The target is a winged helix-turn-helix transcriptional regulator from the DPANN archaea, possibly a single domain of it: MIPKESAIENQALFERIRLISNPKRFKIIELTQENQLSITELSSKLKLAYNKCADYVKMLEQLRLIQKNKMGKEVRIRSKVKLSKNKIELG

The starting binder is a nanobody: DVQLVESGGGLVQAGGSLGLSCAASGTTLSNNVVGWYRQAPGKQREMVATSDMLGDTYYADSAKGRFTISRDNAKNTVYLQMNSLKPEDTAVYYCNYLSPEGPDTLVPYWGQGTQVTVSS

In silico complex, binder last:
């Protein structure tokens, strides 16, 4: 017998894992560990069209894997996922 | 103890095929995201293919259409079938398991790697 709350938590975890299993979405996480980057900067580094990169950022934000910080008139992206040698903390 | 053992590497001609396998002990394949990474000399390790716990698969652009990741839960083994190999596929290939260990934590496990060399 599995509690409903546990099933919901497992589904949320699976969806977050699924998002970071994509190489380009994972690269967003890697690039924003130490630096806050704009969507323009991310799209350039990933060699993606701006709209595609923005879609990936939206997906990651909706599952709380990144945060958007307004810095003056621009929005910058910072990972909420912490990557270390021994673990990945999804935040 | 989690142990991952890659096998199936070797020397192959361009255009050829090679199948890699990664047998796991100390963890259960079905509870993990699994993947294959590679590292060529002088380059950083890069993701080649992953398979999530729901069986969905993801591929790097360089691998799409040529490589296939698969699982055999009964043998606790993950595979990478590589077709239409090119010299630029030459690298050490590593398997990787990401284990959910807590509500917000994944722990990566890595094998020792298997060499794939593609001659022109």
């Amino acid at each position: 017998m599995i509690p409903k709350e546990s099933a919901i938590e497992n589904q949320a975890l699976f969806e977050r894992i699924r998002l970071i299993s994509n190489p380009k979405r994972f690269k967003i996480i890697e690039l924003t560990q130490e630096n806050q980057l704009s969507i323009t900067e991310l799209s350039s580094k990933l060699k993606l069209a701006y709209n595609k990169c923005a879609d990936y950022v939206k997906m990651l934000e909706q599952l709380r894997l990144i945060q958007k910080n307004k810095m003056g008139k621009e929005v910058r992206i910072r990972s909420k996922v912490k990557l270390s040698k021994n673990k990945i903390e999804l935040g | 103890d989690v142990q991952l053992v890659e096998s199936g590497g070797g020397l192959v001609q361009a255009g050829g095929s090679l199948g890699l396998s990664c047998a796991a002990s100390g963890t259960t394949l079905s509870n993990n995201v699994v993947g294959w990474y590679r590292q060529a000399p002088g380059k950083q390790r890069e993701m080649v293919a992953t398979s999530d716990m729901l069986g969905d698969t993801y591929y790097a652009d360089s691998a799409k259409g040529r490589f296939t990741i698969s699982r055999d839960n009964a043998k606790n083994t993950v595979y990478l079938q590589m077709n239409s190999l090119k010299p630029e596929d030459t690298a050490v290939y590593y398997c990787n398991y990401l284990s959910p260990e807590g509500p917000d934590t994944l722990v990566p496990y890595w094998g020792q790697g298997t060499q794939v060399t593609v001659s022109s």

The site includes a helical stretch of the target from L13 to F26 and a short strand with flanking loops from N86 to G91. The nanobody's CDR1 and CDR2 meet the helical stretch, helped by its framework residues M47 and D61, while CDR3 runs along the strand and also reaches target R16 and I17.

All structures and binding effects here are inferred by computation, and none has been observed experimentally. Numbering is sequential along each chain, with no antibody scheme. Swaps are always in the nanobody, and each mutant is made from and compared with the reference, the best design so far.

## Mutant 1

With Y to N at position 58 and L to A at position 106, the modelled interaction gets stronger. In CDR2, Y58 rests against target S21, N22 and P23, whereas the smaller, polar N58 hydrogen-bonds to target N22 and the backbone of S21. In CDR3, A106 loses touch with target L90 but keeps the I17 contact and the backbone hydrogen bond to I88. Binder M47 also gains contact with target S21 and N22. The new hydrogen bonds may explain the gain, though neither swap is tested alone. Both enter the reference.

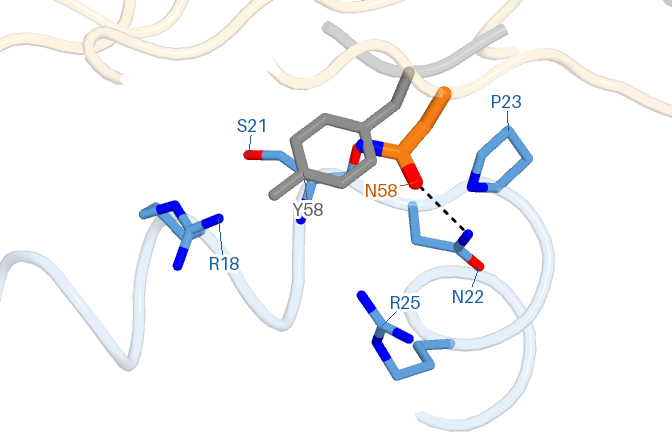
Y to N at position 58 near target S21, N22 and P23, with the old side chain gray, the new one orange and target residues blue. Each close-up shows one of several predicted models, with close polar atoms joined by dashes; the text follows the consensus of the predictions, so the two can differ.

## Mutant 2

Swapping G to S at position 102 and V to P at position 107 makes the modelled interaction much weaker, with no reliable bound structure. In the reference, these CDR3 residues only graze the target, G102 at L13 and V107 at N86 and K87. Losing glycine's flexibility or adding a rigid proline might distort the loop.

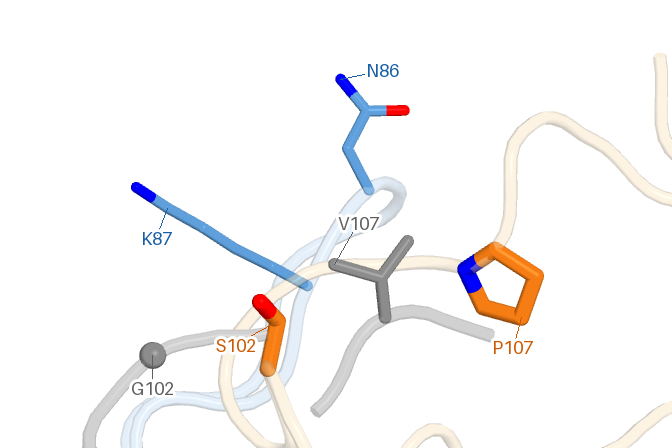
G to S at position 102 and V to P at position 107, overlaid on the reference pose, with target N86 and K87.

## Mutant 3

Y to D at position 59 and L to T at position 98 weaken the modelled interaction sharply, leaving the binder's placement uncertain. Y59 of CDR2 only brushes target P23, but L98 of CDR3 lies against target I17. A shorter, more polar threonine may cover that hydrophobic side chain less well.

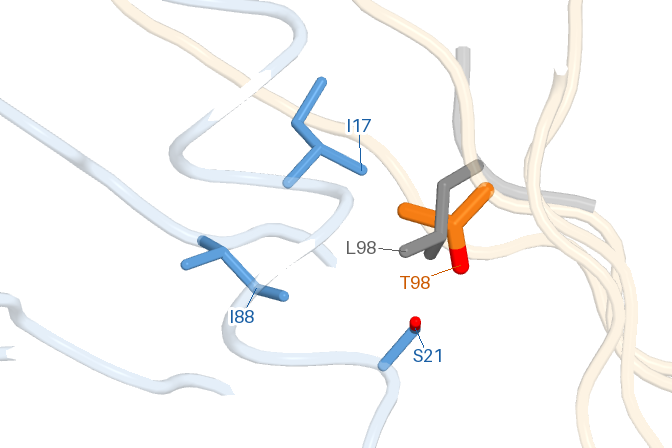
L to T at position 98, with target I17, S21 and I88.

## Mutant 4

The swaps are M to Y at position 53 and P to G at position 103, and the modelled interaction is far weaker. No dependable complex emerges. The flexible M53 of CDR2 fits against target F14, where a stiff ring might not. P103 hardly meets target E9 and L13, but glycine could loosen CDR3.

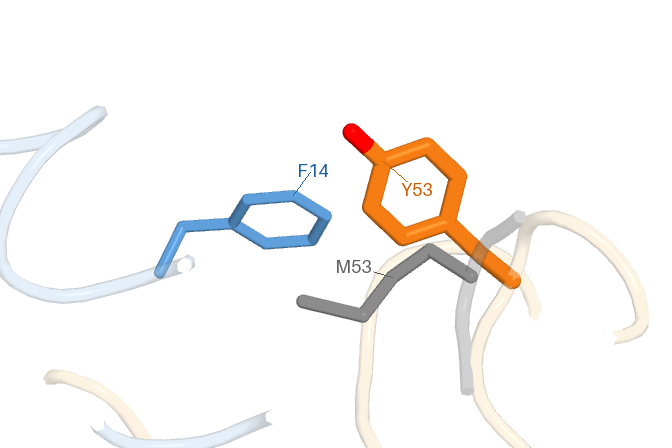
M to Y at position 53, overlaid on the reference pose, with target F14.

## Mutant 5

Combining N to M at position 58 with T to F at position 105 greatly weakens the modelled interaction, and the docking becomes unreliable. Methionine cannot make the side-chain hydrogen bonds that N58 offers target S21 and N22. Phenylalanine also adds considerable bulk where T105 of CDR3 sits against target K87.

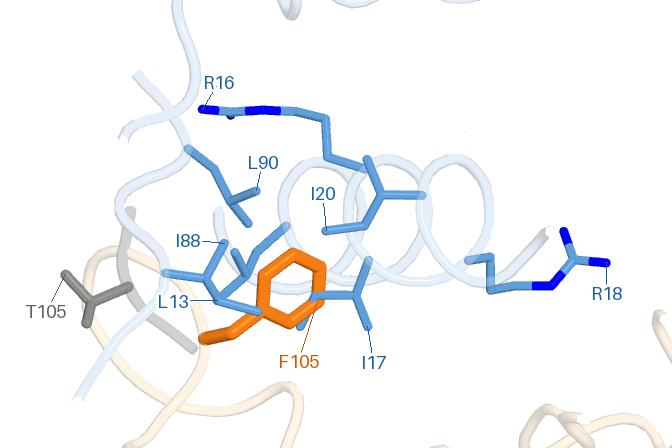
T to F at position 105, overlaid on the reference pose, with target residues including R16, I17, I88 and L90.

## Mutant 6

With L to F at position 98 and A to S at position 106, the modelled interaction gets much weaker. Both original residues touch target I17, so a larger ring and a polar hydroxyl arrive at the same hydrophobic spot. Either could be a poor fit, but the predicted complex is too uncertain to show which.

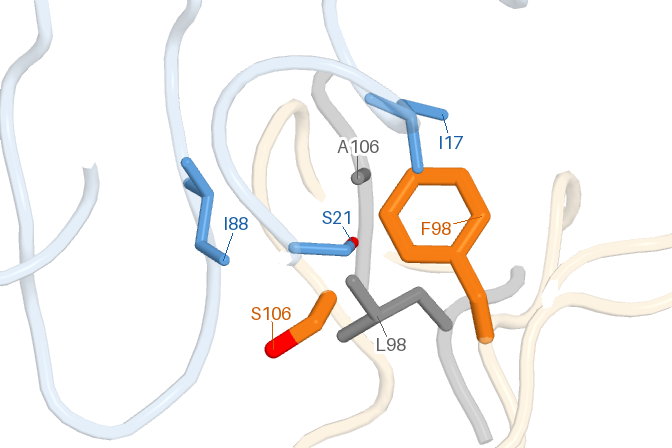
L to F at position 98 and A to S at position 106, overlaid on the reference pose, with target I17, S21 and I88.

## Mutant 7

T to S at position 50 and V to H at position 107 give a far weaker modelled interaction and no trustworthy placement. T50 of CDR2 nestles against target S21 and hydrogen-bonds to its backbone. Serine keeps the hydroxyl but lacks the methyl that may help position it. V107 has little target contact, so any effect of histidine is hard to explain.

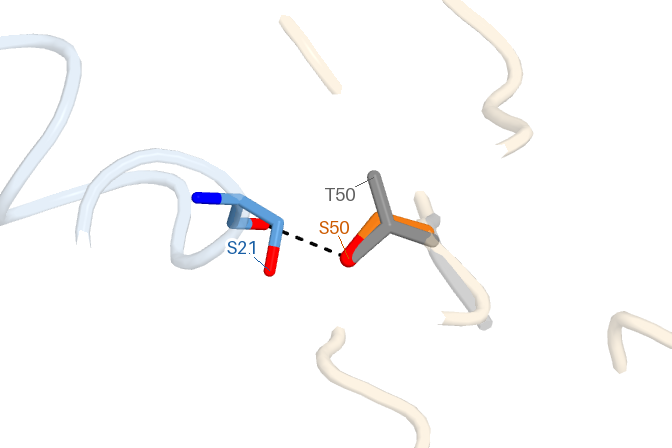
T to S at position 50, with target S21.

## Mutant 8

After D to N at position 52 and L to K at position 98, the modelled interaction weakens greatly and the binding mode is unresolved. Neutral asparagine cannot keep the salt bridge from D52 in CDR2 to target R18. Lysine would put a positive charge beside target I17, on an already basic helix. Either could contribute.

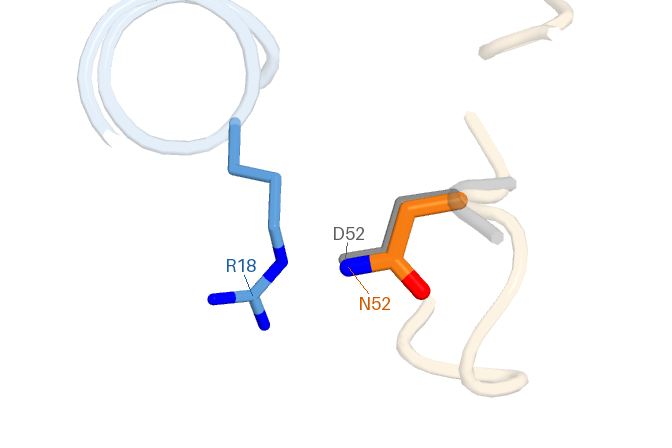
D to N at position 52, overlaid on the reference pose, with target R18.

## Mutant 9

This mutant carries V to I at position 33 and N to Y at position 58, and its modelled interaction is much weaker, with no dependable docking. Isoleucine enlarges the CDR1 residue that touches target I17. Tyrosine replaces the amide that hydrogen-bonds to target S21 and N22, a plausible cost, although the starting design does dock with Y58.

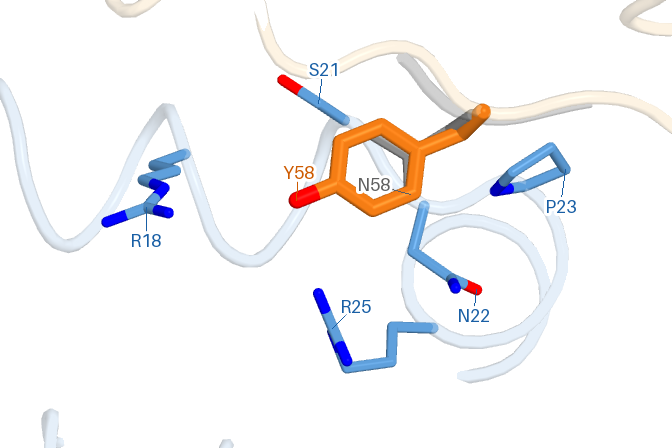
N to Y at position 58, with target S21, N22 and P23.

## Mutant 10

V to I at position 33, now paired with D to N at position 104, leaves the modelled interaction about the same. I33 touches target R18 as well as I17. In CDR3, N104 trades the salt bridge with target R16 for a hydrogen bond and keeps the backbone bond to target L90. The swaps may be harmless or may offset each other. That I33 fits here points toward Y58 as the difficulty in mutant 9. The reference stays.

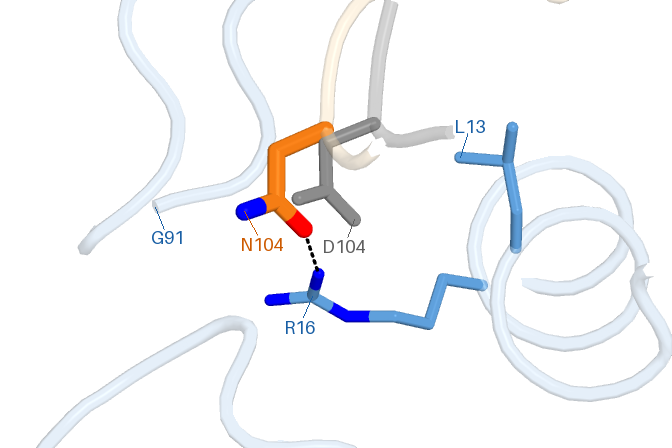
D to N at position 104, with target L13, R16 and G91.

## Mutant 11

Changing L to I at position 54 and P to L at position 103 leaves the modelled interaction far weaker and the complex poorly defined. L54 of CDR2 leans on target F14 and R18, and isoleucine's branching near the backbone may suit that spot less. Leucine at 103 removes a proline that may brace CDR3.

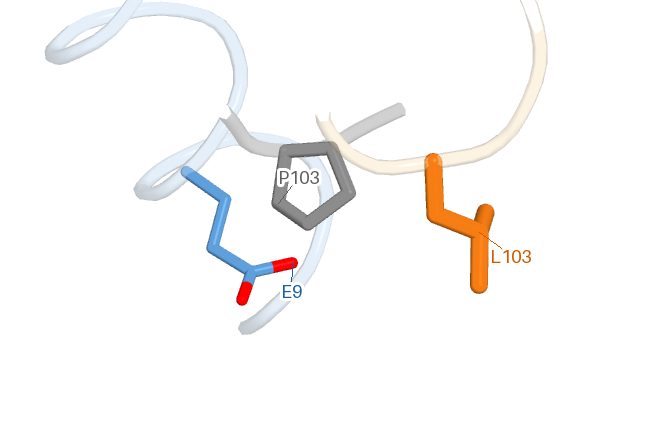
P to L at position 103, overlaid on the reference pose, with target E9.

## Mutant 12

With L to D at position 98 and P to A at position 100, the modelled interaction weakens sharply, and the binder cannot be placed reliably. L98 and P100 of CDR3 cover target I17 and L13, respectively. Aspartate's charge and alanine's small size both seem ill suited to this hydrophobic face.

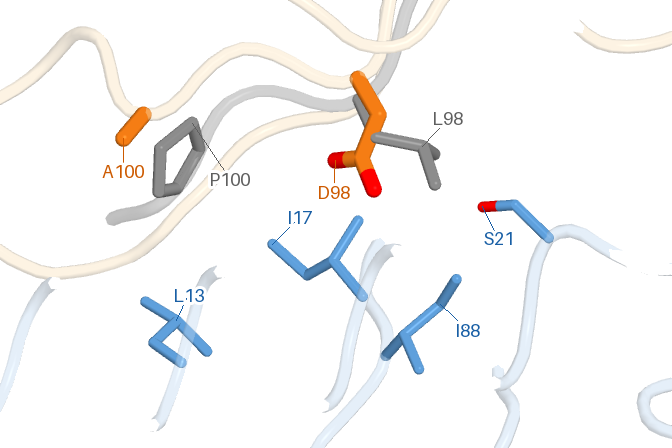
L to D at position 98 and P to A at position 100, overlaid on the reference pose, with target L13, I17, S21 and I88.

## Mutant 13

G to V at position 102 and A to L at position 106 make the modelled interaction much weaker. V102 finds no lasting target contact, while L106 regains target L90. Elsewhere, binder N58 loses its hydrogen bond to target S21, and binder M47 loses contact with target S21 and N22. Added bulk in CDR3 may shift the whole binder.

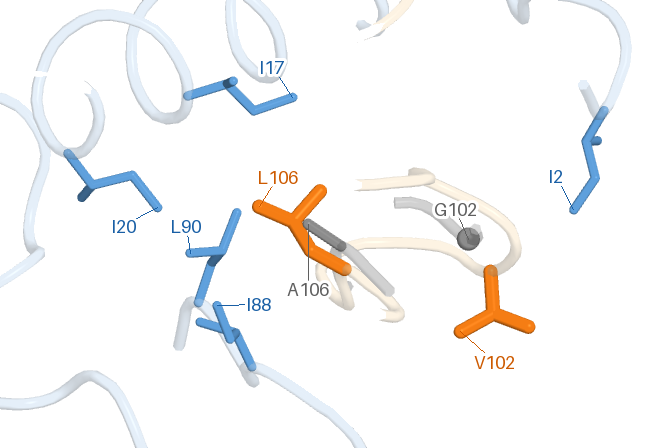
G to V at position 102 and A to L at position 106, with target I17, I20, I88 and L90.

## Mutant 14

With D to N at position 56 and T to V at position 105, the modelled interaction gets stronger. N56 of CDR2 gives up the salt bridge and only skims target R18. V105 keeps the contact with target K87, and a methyl in place of the hydroxyl may better suit lysine's hydrocarbon stem. The backbone of binder P103 also gains a hydrogen bond to target R16. Both swaps enter the reference, with their separate effects unknown.

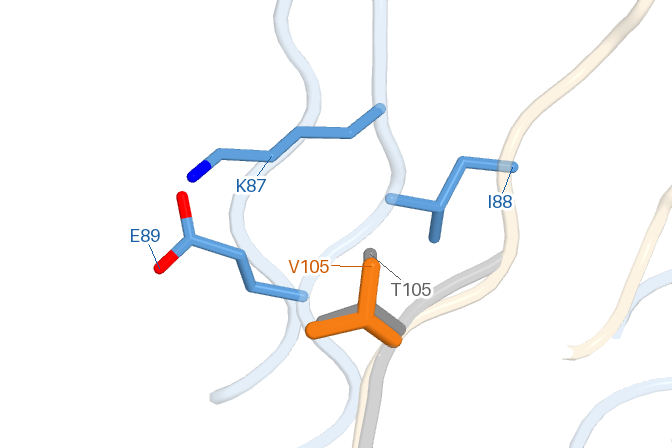
T to V at position 105, with target K87, I88 and E89.

## Mutant 15

The pair D to E at position 52 and L to R at position 98 yields a far weaker modelled interaction, without a credible docked arrangement. Glutamate keeps the charge but lengthens the side chain beside target R18. L98 now touches target I17 and I88, a hydrophobic setting unlikely to suit arginine.

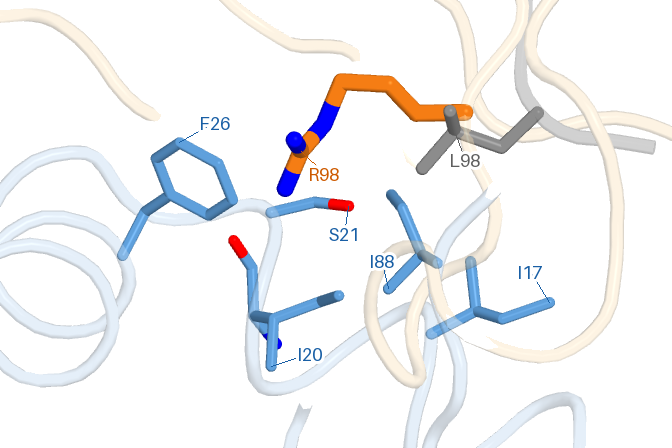
L to R at position 98, overlaid on the reference pose, with target I17, I20, F26 and I88.

## Mutant 16

N to Y at position 58 and A to L at position 106 restore two starting residues, and the modelled interaction gets much weaker. Y58 spreads over target S21, N22 and P23 without asparagine's hydrogen bonds, and L106 reaches target L90. Binder M47 again loses target S21 and N22. This mirrors mutant 1, suggesting that the larger pair keeps the framework from settling closely.

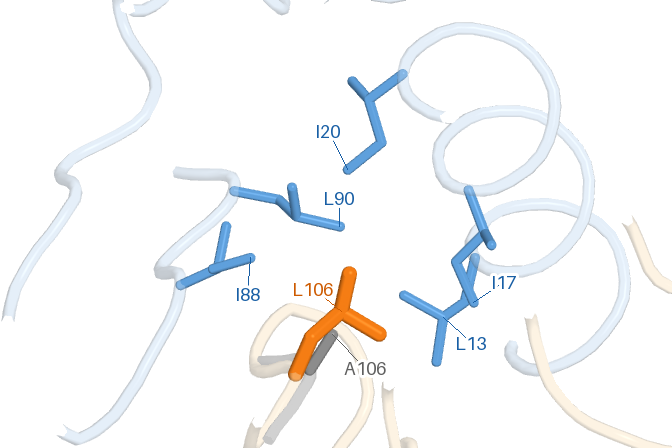
A to L at position 106, with target L13, I17, I88 and L90.

## Mutant 17

N to D at position 56 and A to V at position 106 strengthen the modelled interaction. D56 restores the salt bridge to target R18, which binder M53 now touches too, although binder P103 loses its bond to target R16. V106 contacts target I17 and L90 and keeps the backbone bond to I88. Valine thus reaches L90 with less bulk than leucine, though the gain belongs to the pair. Both swaps are kept.

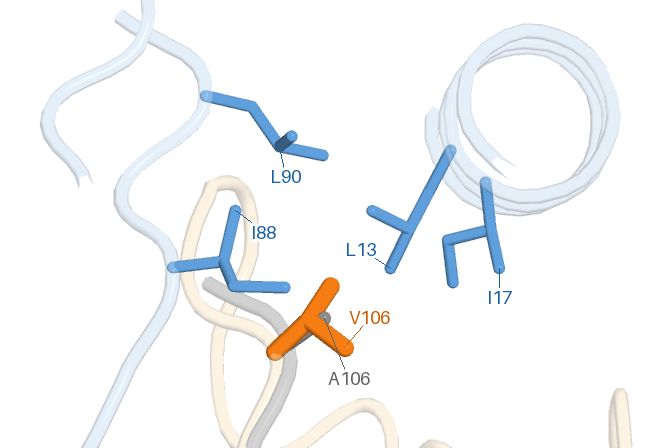
A to V at position 106, with target L13, I17, I88 and L90.

## What the target wants

Mutant 17 is the best design overall: DVQLVESGGGLVQAGGSLGLSCAASGTTLSNNVVGWYRQAPGKQREMVATSDMLGDTNYADSAKGRFTISRDNAKNTVYLQMNSLKPEDTAVYYCNYLSPEGPDVVVPYWGQGTQVTVSS

It differs from the start by Y to N at position 58, T to V at position 105 and L to V at position 106. Its modelled interaction is far stronger, and the interface is predicted with confidence.

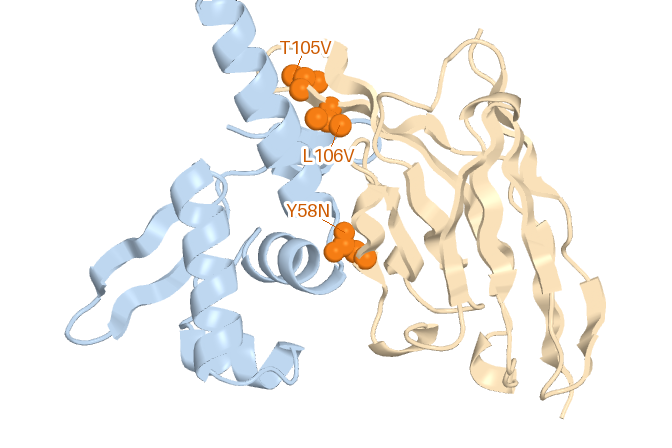
The final complex, with the target pale blue, the binder pale orange and side chains that differ from the start as orange spheres.

The predictions favor compact polar side chains, binder T50 and N58, for hydrogen bonding around target S21 and N22, with binder M47 close alongside. Acidic residues meet the target's positive charges: binder D52 and D56 at R18, D61 at K24 and D104 at R16. Asparagine is tolerated at 56 and 104 in the pairs tried.

Hydrophobic residues of moderate size carry the rest. Binder V33, L98 and V106 surround target I17, M53 covers target F14, and V105 rests on target K87. Positions 104 and 106 tie CDR3 to target L90 and I88 through backbone hydrogen bonds.

The predictions argue against replacing binder L98, putting bulky residues at 58, returning to leucine at 106, or altering CDR3 residues P100, G102, P103 and V107, even where they make little contact. Because every mutant carries two swaps, these cautions are inferred from combinations.